Scientist: How does a small protein hold a surface that mixes greasy side chains, exposed backbone and charged groups, when every polar atom it covers must give up water? That is the problem at this site on an aromatic-ring-hydroxylating dioxygenase from Nitrobacteraceae.

The target sequence is MSEDDYLKIATRVLFTEARLLDQKKFRDWVKLYADDAIFWVPAWKDEYETTSNPNRELSMIYHENSYGLSDRIDRIQSRKSITAMPLPRTVHSYTNIMVDAASTDSIEGNACFTVHTYDPRACKSHTNFGRLEFRLRRLGEAWLIGFKKISLTNDQMATALDFYSV

The starting minibinder, 71 residues long, is GPVGIDQLQDPDATDAEIQAMVDFFAENKSLAEIARDVKYIERQLAGLGEPYQRNLREFKELLIDRGLLAR

In silico complex, binder last:
């Protein structure tokens, strides 16, 4: 495979997960993740650096496998009244997608992300934005997310933060 | 294991989940690190109302009860 082929694969995976998140098809979305995938949003240790060791340092979000994400989805979808805690409307955008290393069975890359959110009850918008590191793993004909690290540049939260808003 | 602030951002957070975050702090952090992290969490949650502020209060009270955070 060429470098352009790997970039097309990574782009399609990221664009697919963005679409599924925005459509709130969370059970289809989590199937893009390998069983042992890490989903990680570090916190900031100071003005310059994010936290780097989730075993000792604070994270905004940390799941050590996709079952943590599935458990979050189960809780969200089991709520008795959706109007009590409505999910925001979202638009995920990925830009500056780059492949850093690739082989026939793995792709490592990075990108920028922007998530526009809108809370229709409060009539408030908020944008989460930052940088993303990803590692994809090939399983048969599919490419799964094995690692996703989301460095949130504006770590001041206007609304509750979860997997669907980053 | 590792935990995130998002556990306090869940309106359905259980006592057990908040306790797990307390346990992580107790097991892995010095008193100075706990104080610093609590201040960071307060800043991150400052724009959120109830029930998230209740979750934060419960988390802080459990740390205080263990002698891990000053009142």
């Amino acid at each position: 495979m060429s470098e352009d082929d790997y970039l097309k694969i990574a782009t399609r995976v990221l664009f697919t997960e963005a679409r599924l998140l925005d459509q709130k098809k969370f059970r289809d979305w989590v199937k893009l993740y390998a069983d042992d995938a890490i989903f990680w949003v570090p916190a900031w240790k100071d003005e310059y650096e994010t936290t780097s060791n989730p075993n000792r340092e604070l994270s905004m979000i940390y799941h050590e496998n996709s079952y943590g994400l599935s458990d979050r989805i189960d809780r969200i979808q089991s709520r008795k009244s959706i109007t009590a805690m409505p999910l925001p409307r979202t638009v995920h955008s990925y830009t500056n997608i780059m492949v850093d290393a690739a082989s026939t069975d793995s792709i490592e890359g990075n990108a920028c992300f922007t998530v526009h959110t809108y809370d229709p009850r409060a009539c408030k918008s908020h944008t989460n934005f930052g940088r993303l590191e990803f590692r994809l793993r090939r399983l048969g004909e599919a490419w799964l997310i094995g690692f996703k690290k989301i460095s949130l540049t504006n770590d001041q939260m206007a609304t509750a933060l979860d997997f669907y808003s980053v | 294991g590792p935990v995130g602030i998002d556990q306090l951002q869940d309106p359905d957070a259980t006592d057990a989940e908040i306790q797990a975050m307390v346990d992580f702090f107790a097991e892995n952090k010095s008193l100075a690190e706990i104080a610093r992290d609590v201040k960071y969490i307060e800043r991150q949650l400052a724009g959120l109302g109830e029930p998230y502020q209740r979750n934060l209060r419960e988390f802080k009270e459990l740390l205080i009860d263990r002698g891990l955070l000053a009142r």

Colleague: All the structures and binding outcomes here are computed, and none is measured. Each step makes substitutions in the binder's running best and is compared with it.

Scientist: Step 1 makes V3L, I41K, R43P and Q44F. Binder Val3 grazes the target's Ser59. In helix 2, Ile41 touches target Leu58, Arg43 hydrogen-bonds to Gln156, and Gln44 meets Met60 and Asp155. Would these strengthen the grip?

Colleague: No, the predicted grip is far weaker, and the binder has no reliable placement. Proline within a helix and charge beside a leucine are plausible liabilities, but the four effects cannot be separated.

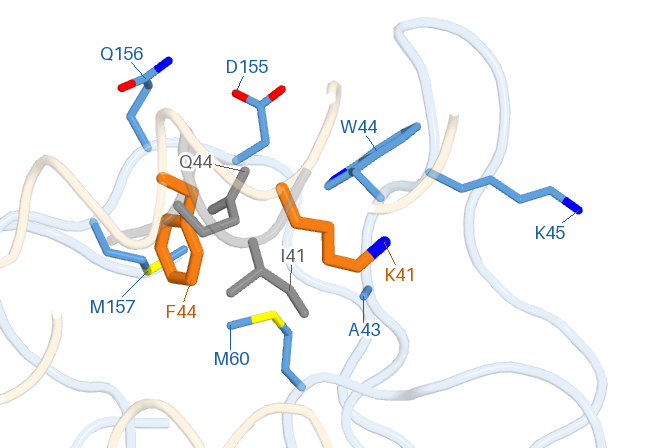
Q44F and I41K near target Met60, Asp155 and Gln156, with old side chains gray, new ones orange and target residues blue. Throughout, dashed lines are the polar contacts of just the one model drawn; the discussion ignores those that don't recur across predictions.

Scientist: Step 2 makes Y40F and P51K. Tyr40 lies against the target's Ala43, Trp44, Leu58 and Met60, hydrogen-bonding to Asp155 and the Trp44 backbone. Pro51 touches target Met85. Does this variant bind more tightly?

Colleague: No, modelled binding is weaker. Phe40 keeps only Ala43 and Met60, and Lys51 has no lasting partner. The missing hydroxyl may have helped seat the ring, though either substitution could be responsible.

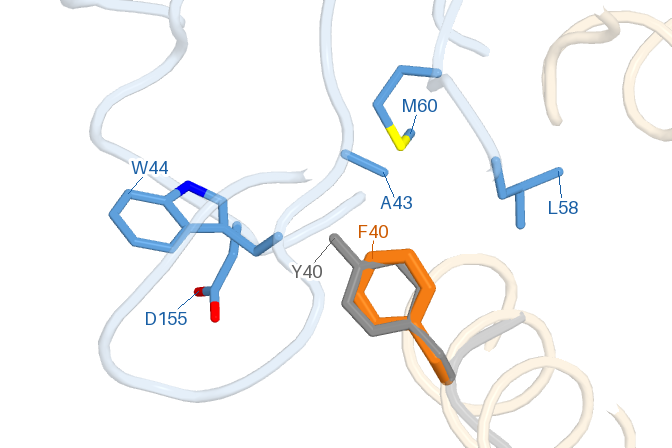
Y40F with target Ala43, Trp44, Leu58, Met60 and Asp155.

Scientist: Step 3 makes F24S and I41L. Phe24, in helix 1, rests on the target's Asn55 and Arg56, and Ile41 on Leu58. What affinity change is expected?

Colleague: A large predicted decrease. Ser24 loses contact, Leu41 still reaches Leu58, and the binder's N-terminal loop rearranges. These contacts don't reveal which substitution costs more.

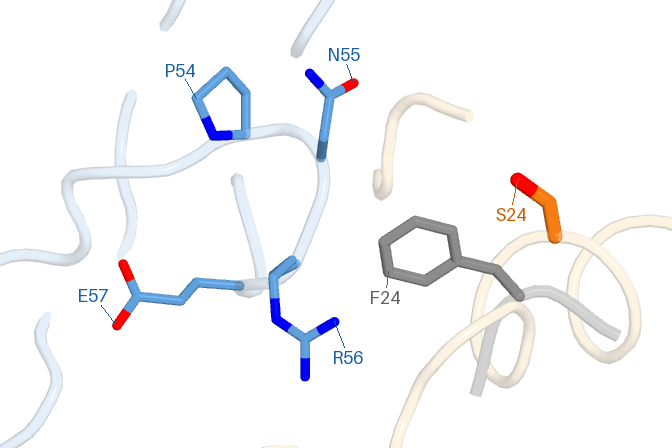
F24S with target Pro54, Asn55, Arg56 and Glu57.

Scientist: Step 4 makes D12E and F24L. Asp12, in that loop, touches the target's Arg75 and forms a salt bridge with Arg79. Phe24 covers Asn55 and Arg56. What do you predict for engagement?

Colleague: Probably no change, so the starting design stays. Glu12 trades the salt bridge for a backbone hydrogen bond with Arg75, and Leu24 loses contact. Phe24's contacts therefore seem dispensable, unless the two effects cancel.

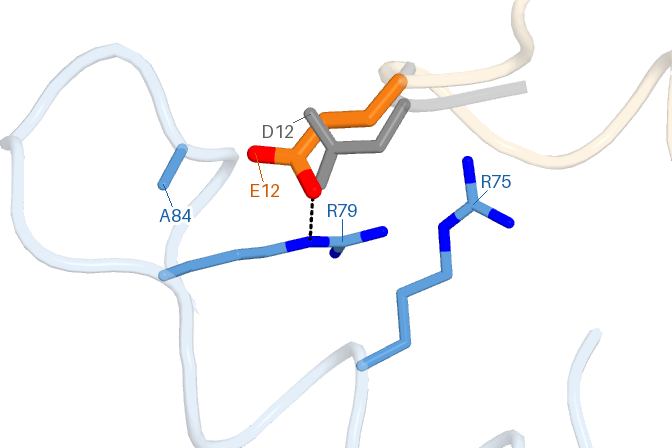
D12E with target Arg75, Arg79 and Ala84.

Scientist: Step 5 makes F24R and Y40H, replacing the rings that touch the target's Asn55 and its Trp44 and Leu58 region, respectively. Enhancing, neutral or detrimental?

Colleague: Strongly detrimental in the prediction. Arg24 finds no partner, and His40 abandons tyrosine's contacts for target Lys45. The smaller, more polar ring probably fills that space poorly, though Arg24 may contribute.

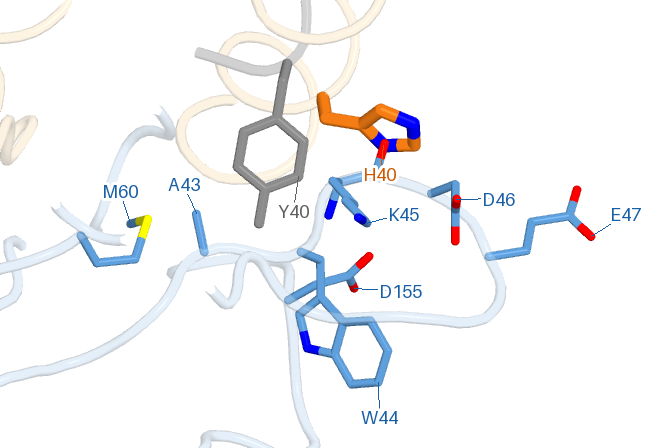
Y40H with target Trp44, Lys45, Met60 and Asp155.

Scientist: Step 6 makes G4P and F25Y. Gly4 skims the target strand around Met60, and Phe25, in helix 1, leans on target Leu58. Would this strengthen the grip?

Colleague: No, it is predicted to weaken it greatly. Pro4 makes no lasting contact, Tyr25 only brushes Leu58, and binder Ile5 loses its backbone hydrogen bonds to Ser59 and Met60. Proline's restricted backbone may disturb that pairing.

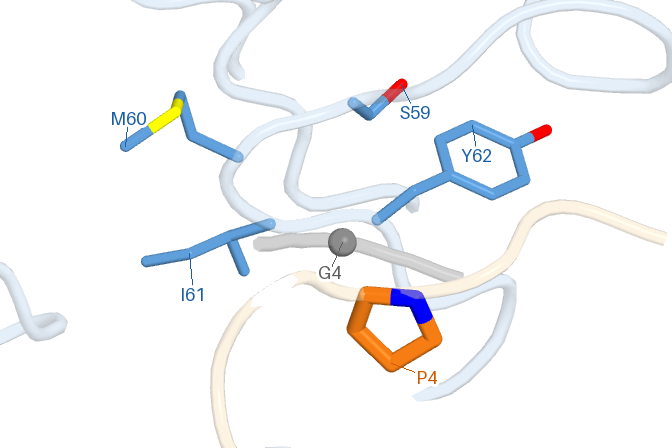
G4P with target Ser59, Met60, Ile61 and Tyr62.

Scientist: Step 7 makes Q9F and E17D. Gln9 touches the target's Ala160 and Leu161, hydrogen-bonding to the latter's backbone. Glu17, in helix 1, pairs with target Arg75. Is binding tighter?

Colleague: Yes, predicted binding is tighter, and both carry forward. Phe9 gives up the hydrogen bond but contacts Met157, Ala160 and Leu161, while Asp17 retains the salt bridge. Burying a ring on this nonpolar patch is the likely gain, although it isn't tested alone.

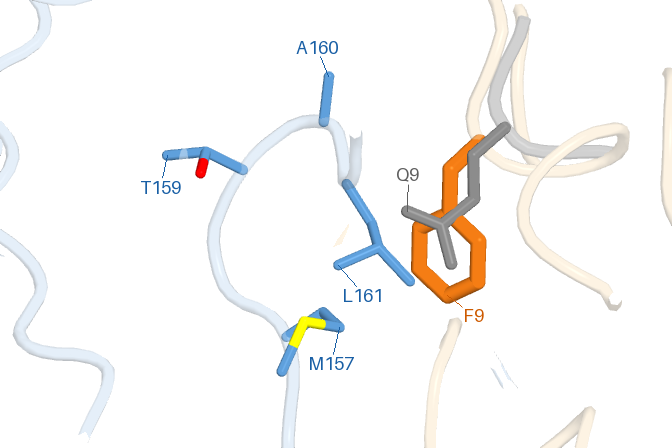
Q9F with target Met157, Thr159, Ala160 and Leu161.

Scientist: Step 8 makes Q7N and G47R, both in loops. Gln7 has no consistent partner, and Gly47 just grazes the target's Met157. What is the expected affinity change?

Colleague: A computed increase, so both join the running best. Arg47 lies against target Gln156, and Asn7 brushes Arg75. The added surface may help, even though binder Tyr40 loses its hydrogen bond to Asp155 and binder Asp10 its salt bridge to Arg79.

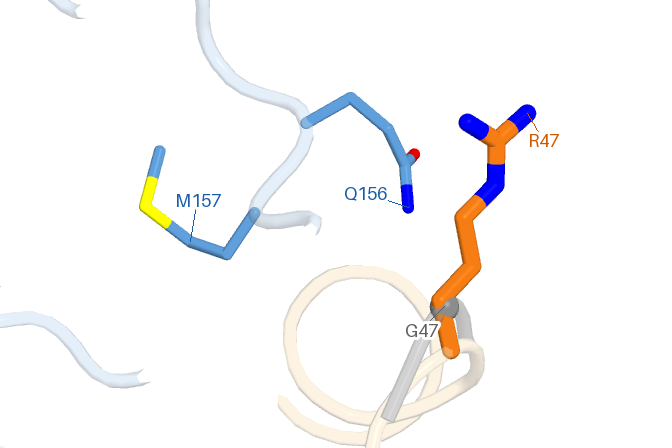
G47R with target Gln156 and Met157.

Scientist: Step 9 makes V3I, D6E, K29M and D37Y. Val3 grazes the target's Tyr62, while Asp6 pairs backbones with Met60 and touches Ile61. Lys29, in a loop, hydrogen-bonds to the Arg56 backbone, and Asp37, in helix 2, touches Leu58. What happens to engagement?

Colleague: Probably stronger engagement, and all four are kept. Glu6 adds contact with target His63 and a hydrogen bond to Tyr62's backbone. Met29 meets Glu57, Tyr37 covers Glu57 and Leu58, and Ile3 changes little. Longer reach along the strand and better cover for Leu58 could both contribute.

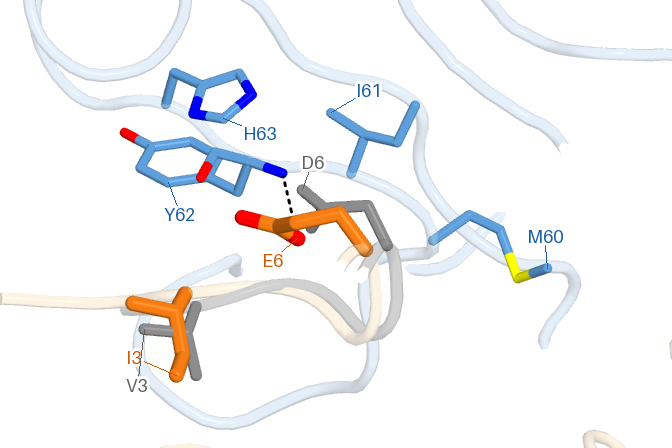
D6E and V3I with target Met60, Ile61, Tyr62 and His63.

Scientist: Step 10 makes F24Y and Y52F. Phe24 now touches only the target's Asn55, and Tyr52, in helix 3, touches Ala160. How would you classify the effect?

Colleague: Detrimental, as modelled. Tyr24 hydrogen-bonds to the Pro54 and Asn55 backbone, and Phe52 keeps Ala160, but binder Glu6 loses Tyr62 and His63. The new bonds may shift the binder unfavorably, though the cause is unclear.

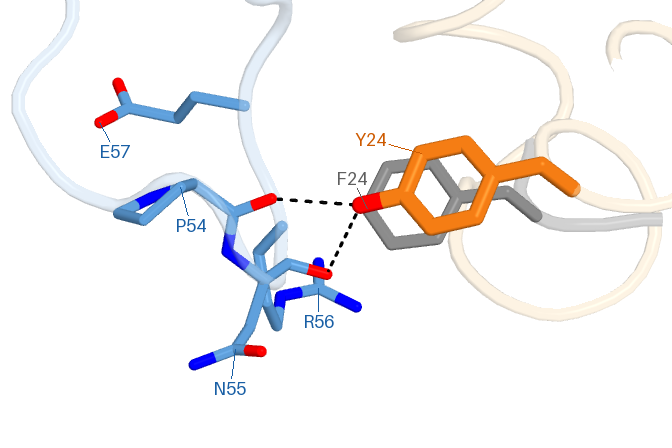
F24Y with target Pro54, Asn55, Arg56 and Glu57.

Scientist: Step 11 makes G4S and F25L. Gly4 lightly contacts the target from Ser59 to Tyr62, and Phe25 rests on Leu58. Would these tighten the grip?

Colleague: No, the computed grip is much weaker. Ser4 presses against Ser59 and Ile61, binder Ile5 loses its backbone bond to Met60, and Leu25 no longer holds Leu58. Crowding at the strand and lost nonpolar contact are both plausible causes.

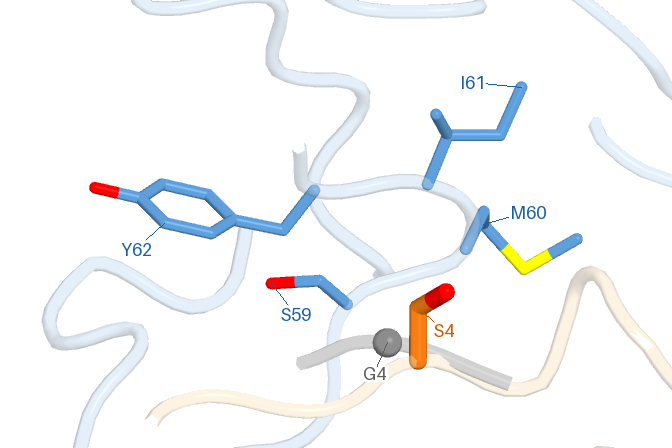
G4S with target Ser59, Met60, Ile61 and Tyr62.

Scientist: Step 12 makes G4R and M29Y. Gly4 sits by that same strand, and Met29 touches the target's Glu57. Does this variant bind more tightly?

Colleague: No, predicted binding is far weaker. Arg4 meets Tyr62 and Tyr29 adds Leu58, but binder Ile5 loses its backbone bond to Ser59. With Phe25 intact this time, suspicion falls more heavily on replacing glycine.

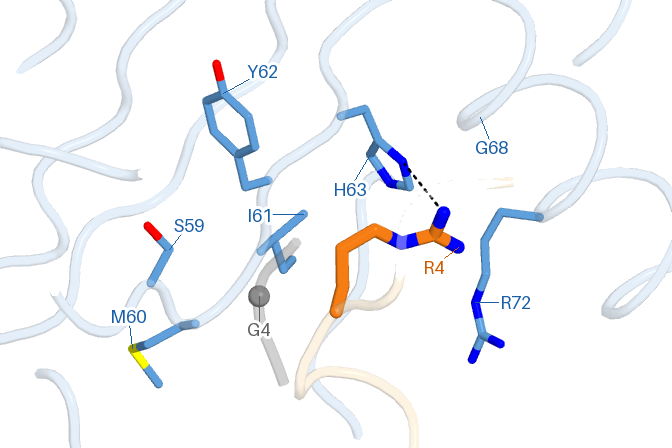
G4R with target Ser59, Met60, Tyr62 and Arg72.

Scientist: Step 13 makes D10E and F24T. Asp10 forms salt bridges with the target's helical Arg72 and Arg75, and Phe24 touches Asn55. What affinity change is expected?

Colleague: None to speak of in the prediction, so neither is kept. Glu10 pairs with Arg72 and Arg79, while Thr24 loses contact. The arginine cluster seems to accept either acid, and Phe24 again looks replaceable.

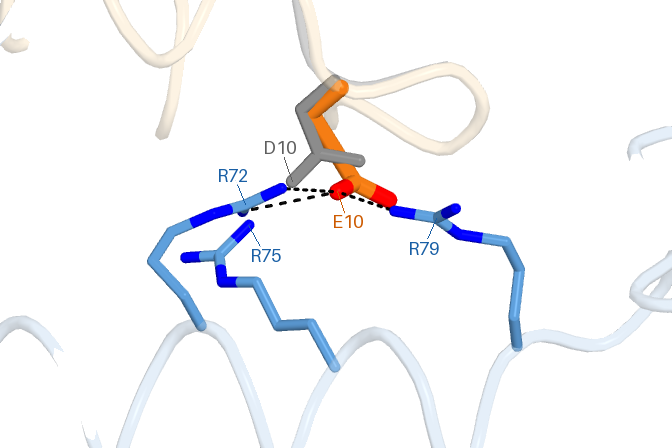
D10E with target Arg72, Arg75 and Arg79.

Scientist: Step 14 makes E6M and F25Y. Glu6 runs along the target from Met60 to His63, and Phe25 contacts Leu58. What do you predict for engagement?

Colleague: Probably weaker engagement. Met6 keeps Met60 and Ile61 and reaches Arg72 and Asp162, but gives up His63 and the Tyr62 hydrogen bond. Tyr25 still contacts Leu58. Losing the carboxylate may explain it, though the added hydroxyl could also cost something.

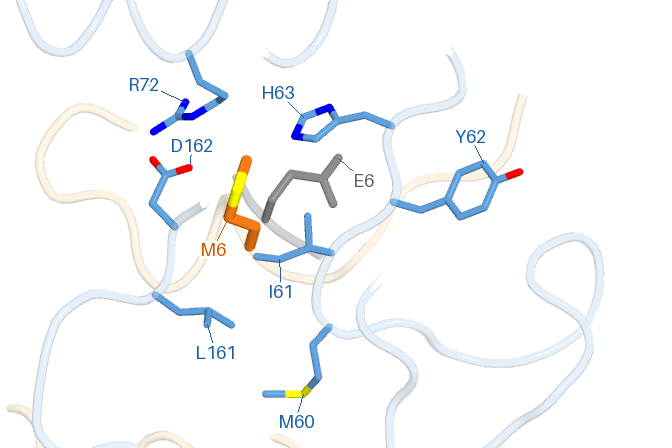
E6M with target Ile61, Tyr62, His63, Arg72 and Asp162.

Scientist: Step 15 makes P11E and R47Y. Pro11 now has no persistent partner, and Arg47 lies against the target's Gln156. Enhancing, neutral or detrimental?

Colleague: Predicted to be neutral, leaving the running best unchanged. Glu11 gains a salt bridge with target Arg79, and Tyr47 keeps Gln156. An exposed ion pair may scarcely repay the water it displaces, and position 47 apparently needs no charge.

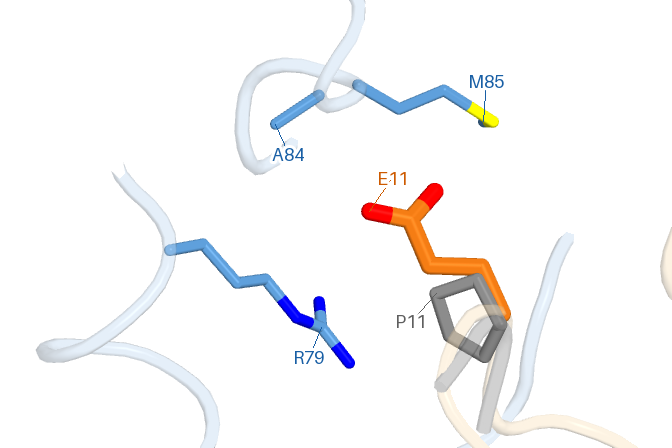
P11E with target Arg79, Ala84 and Met85.

Scientist: Step 16 makes P2V, N28D, M29W and Y37V. Pro2 touches the target's Pro54, Asn55 and Tyr62, and Asn28 brushes Asn55 and Arg56. Met29 meets Glu57, while Tyr37 covers Glu57 and Leu58. Would these strengthen the grip?

Colleague: No, the modelled grip weakens sharply. Val2 keeps proline's partners, Asp28 and Trp29 engage Arg56, and Val37 retains only Leu58. Binder Glu6 also loses Tyr62 and His63. Shrinking Tyr37 may matter, but the contacts don't explain so large a drop.

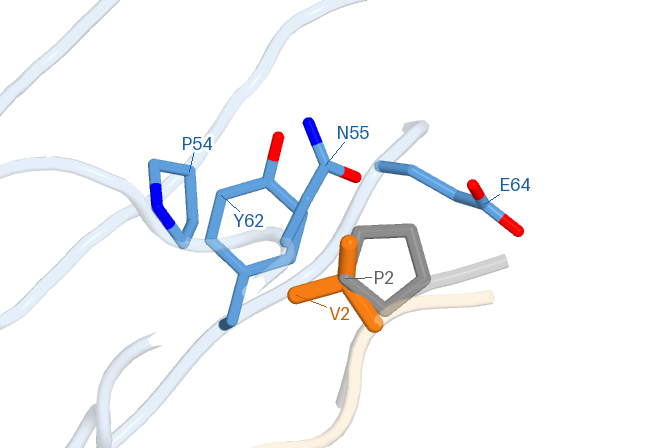
P2V with target Pro54, Asn55, Tyr62 and Glu64.

Scientist: Step 17 makes G4F and F9N. Gly4 borders the target strand, and Phe9 now nestles among the target's Met60, Met157, Ala160 and Leu161. Is binding tighter?

Colleague: No, it is predicted to be far weaker. Phe4 spreads along the strand, yet binder Ile5 loses its backbone bond to Met60. Asn9 hydrogen-bonds to Leu161's backbone but leaves Met60. Bulk at position 4 and polarity at position 9 probably both hurt.

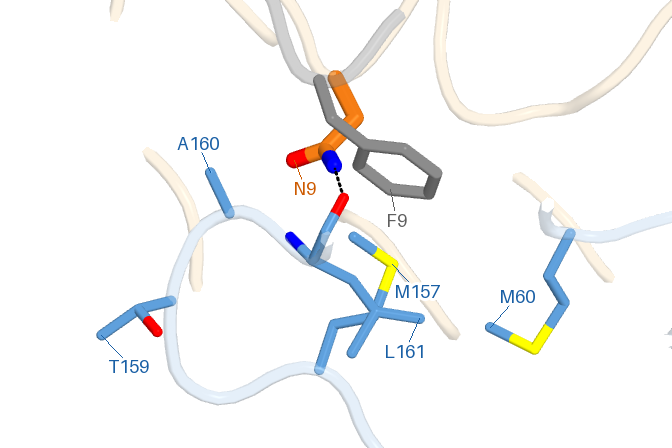
F9N with target Met60, Met157, Ala160 and Leu161.

Scientist: Step 18 makes I3V, D10N, D17W and Y37E. Ile3 grazes the target's Tyr62, Asp10 pairs with Arg72 and Arg75, Asp17 with Arg75, and Tyr37 covers Glu57 and Leu58. What affinity change is expected?

Colleague: A large computed decrease. Val3 pairs backbones with Ser59, Asn10 turns to Asp162, Trp17 lies against Arg72 and Arg75, and Glu37 hardly reaches Leu58. Removing two acids from the arginines and placing one beside a leucine are likely costs.

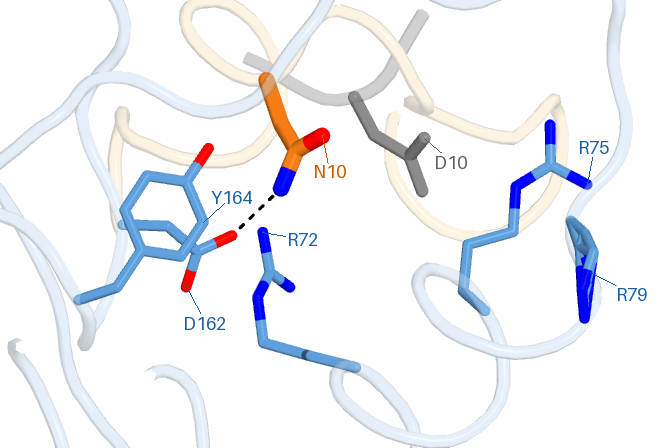
D10N with target Arg72, Arg75, Arg79 and Asp162.

Scientist: Which design is best overall?

Colleague: The one from step 9, carrying V3I, D6E, Q7N, Q9F, E17D, K29M, D37Y and G47R. It is predicted to bind far better than the start, with a confidently modelled interface.

Its sequence is GPIGIENLFDPDATDADIQAMVDFFAENMSLAEIARYVKYIERQLARLGEPYQRNLREFKELLIDRGLLAR

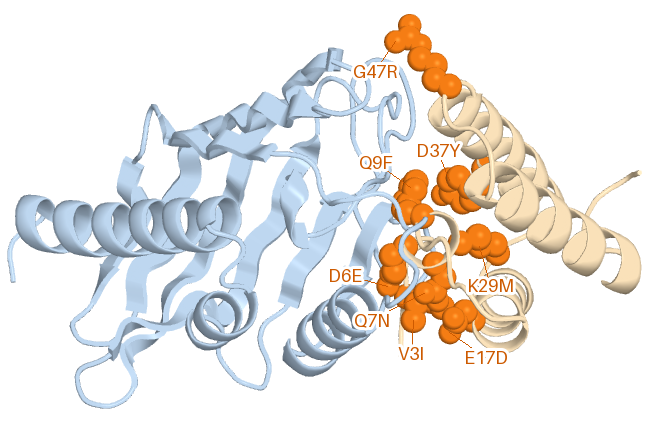
The whole final complex, with the target pale blue, the binder pale orange and side chains that differ from the start as orange spheres.

Scientist: So what does this target want from a binder?

Colleague: The predictions favor a loop whose Ile5 and Glu6 pair with the target's Ser59 to Tyr62 backbone, preceded by glycine at position 4. They favor a nonpolar ring at position 9 against target Met60, Met157, Ala160 and Leu161, and acids at 10 and 17 facing the arginines. Binder Phe25, Tyr37 and Ile41 cover target Leu58, while Tyr40 supplies both a ring and a hydroxyl near Trp44 and Asp155. Positions 11, 12 and 47 look more tolerant, as does 24 for leucine or threonine.

They disfavor side chains at position 4, replacing Phe25 or Tyr40, charge against Leu58, and stripping the acids from 10 and 17. Because every step combines substitutions, each of these preferences remains an inference.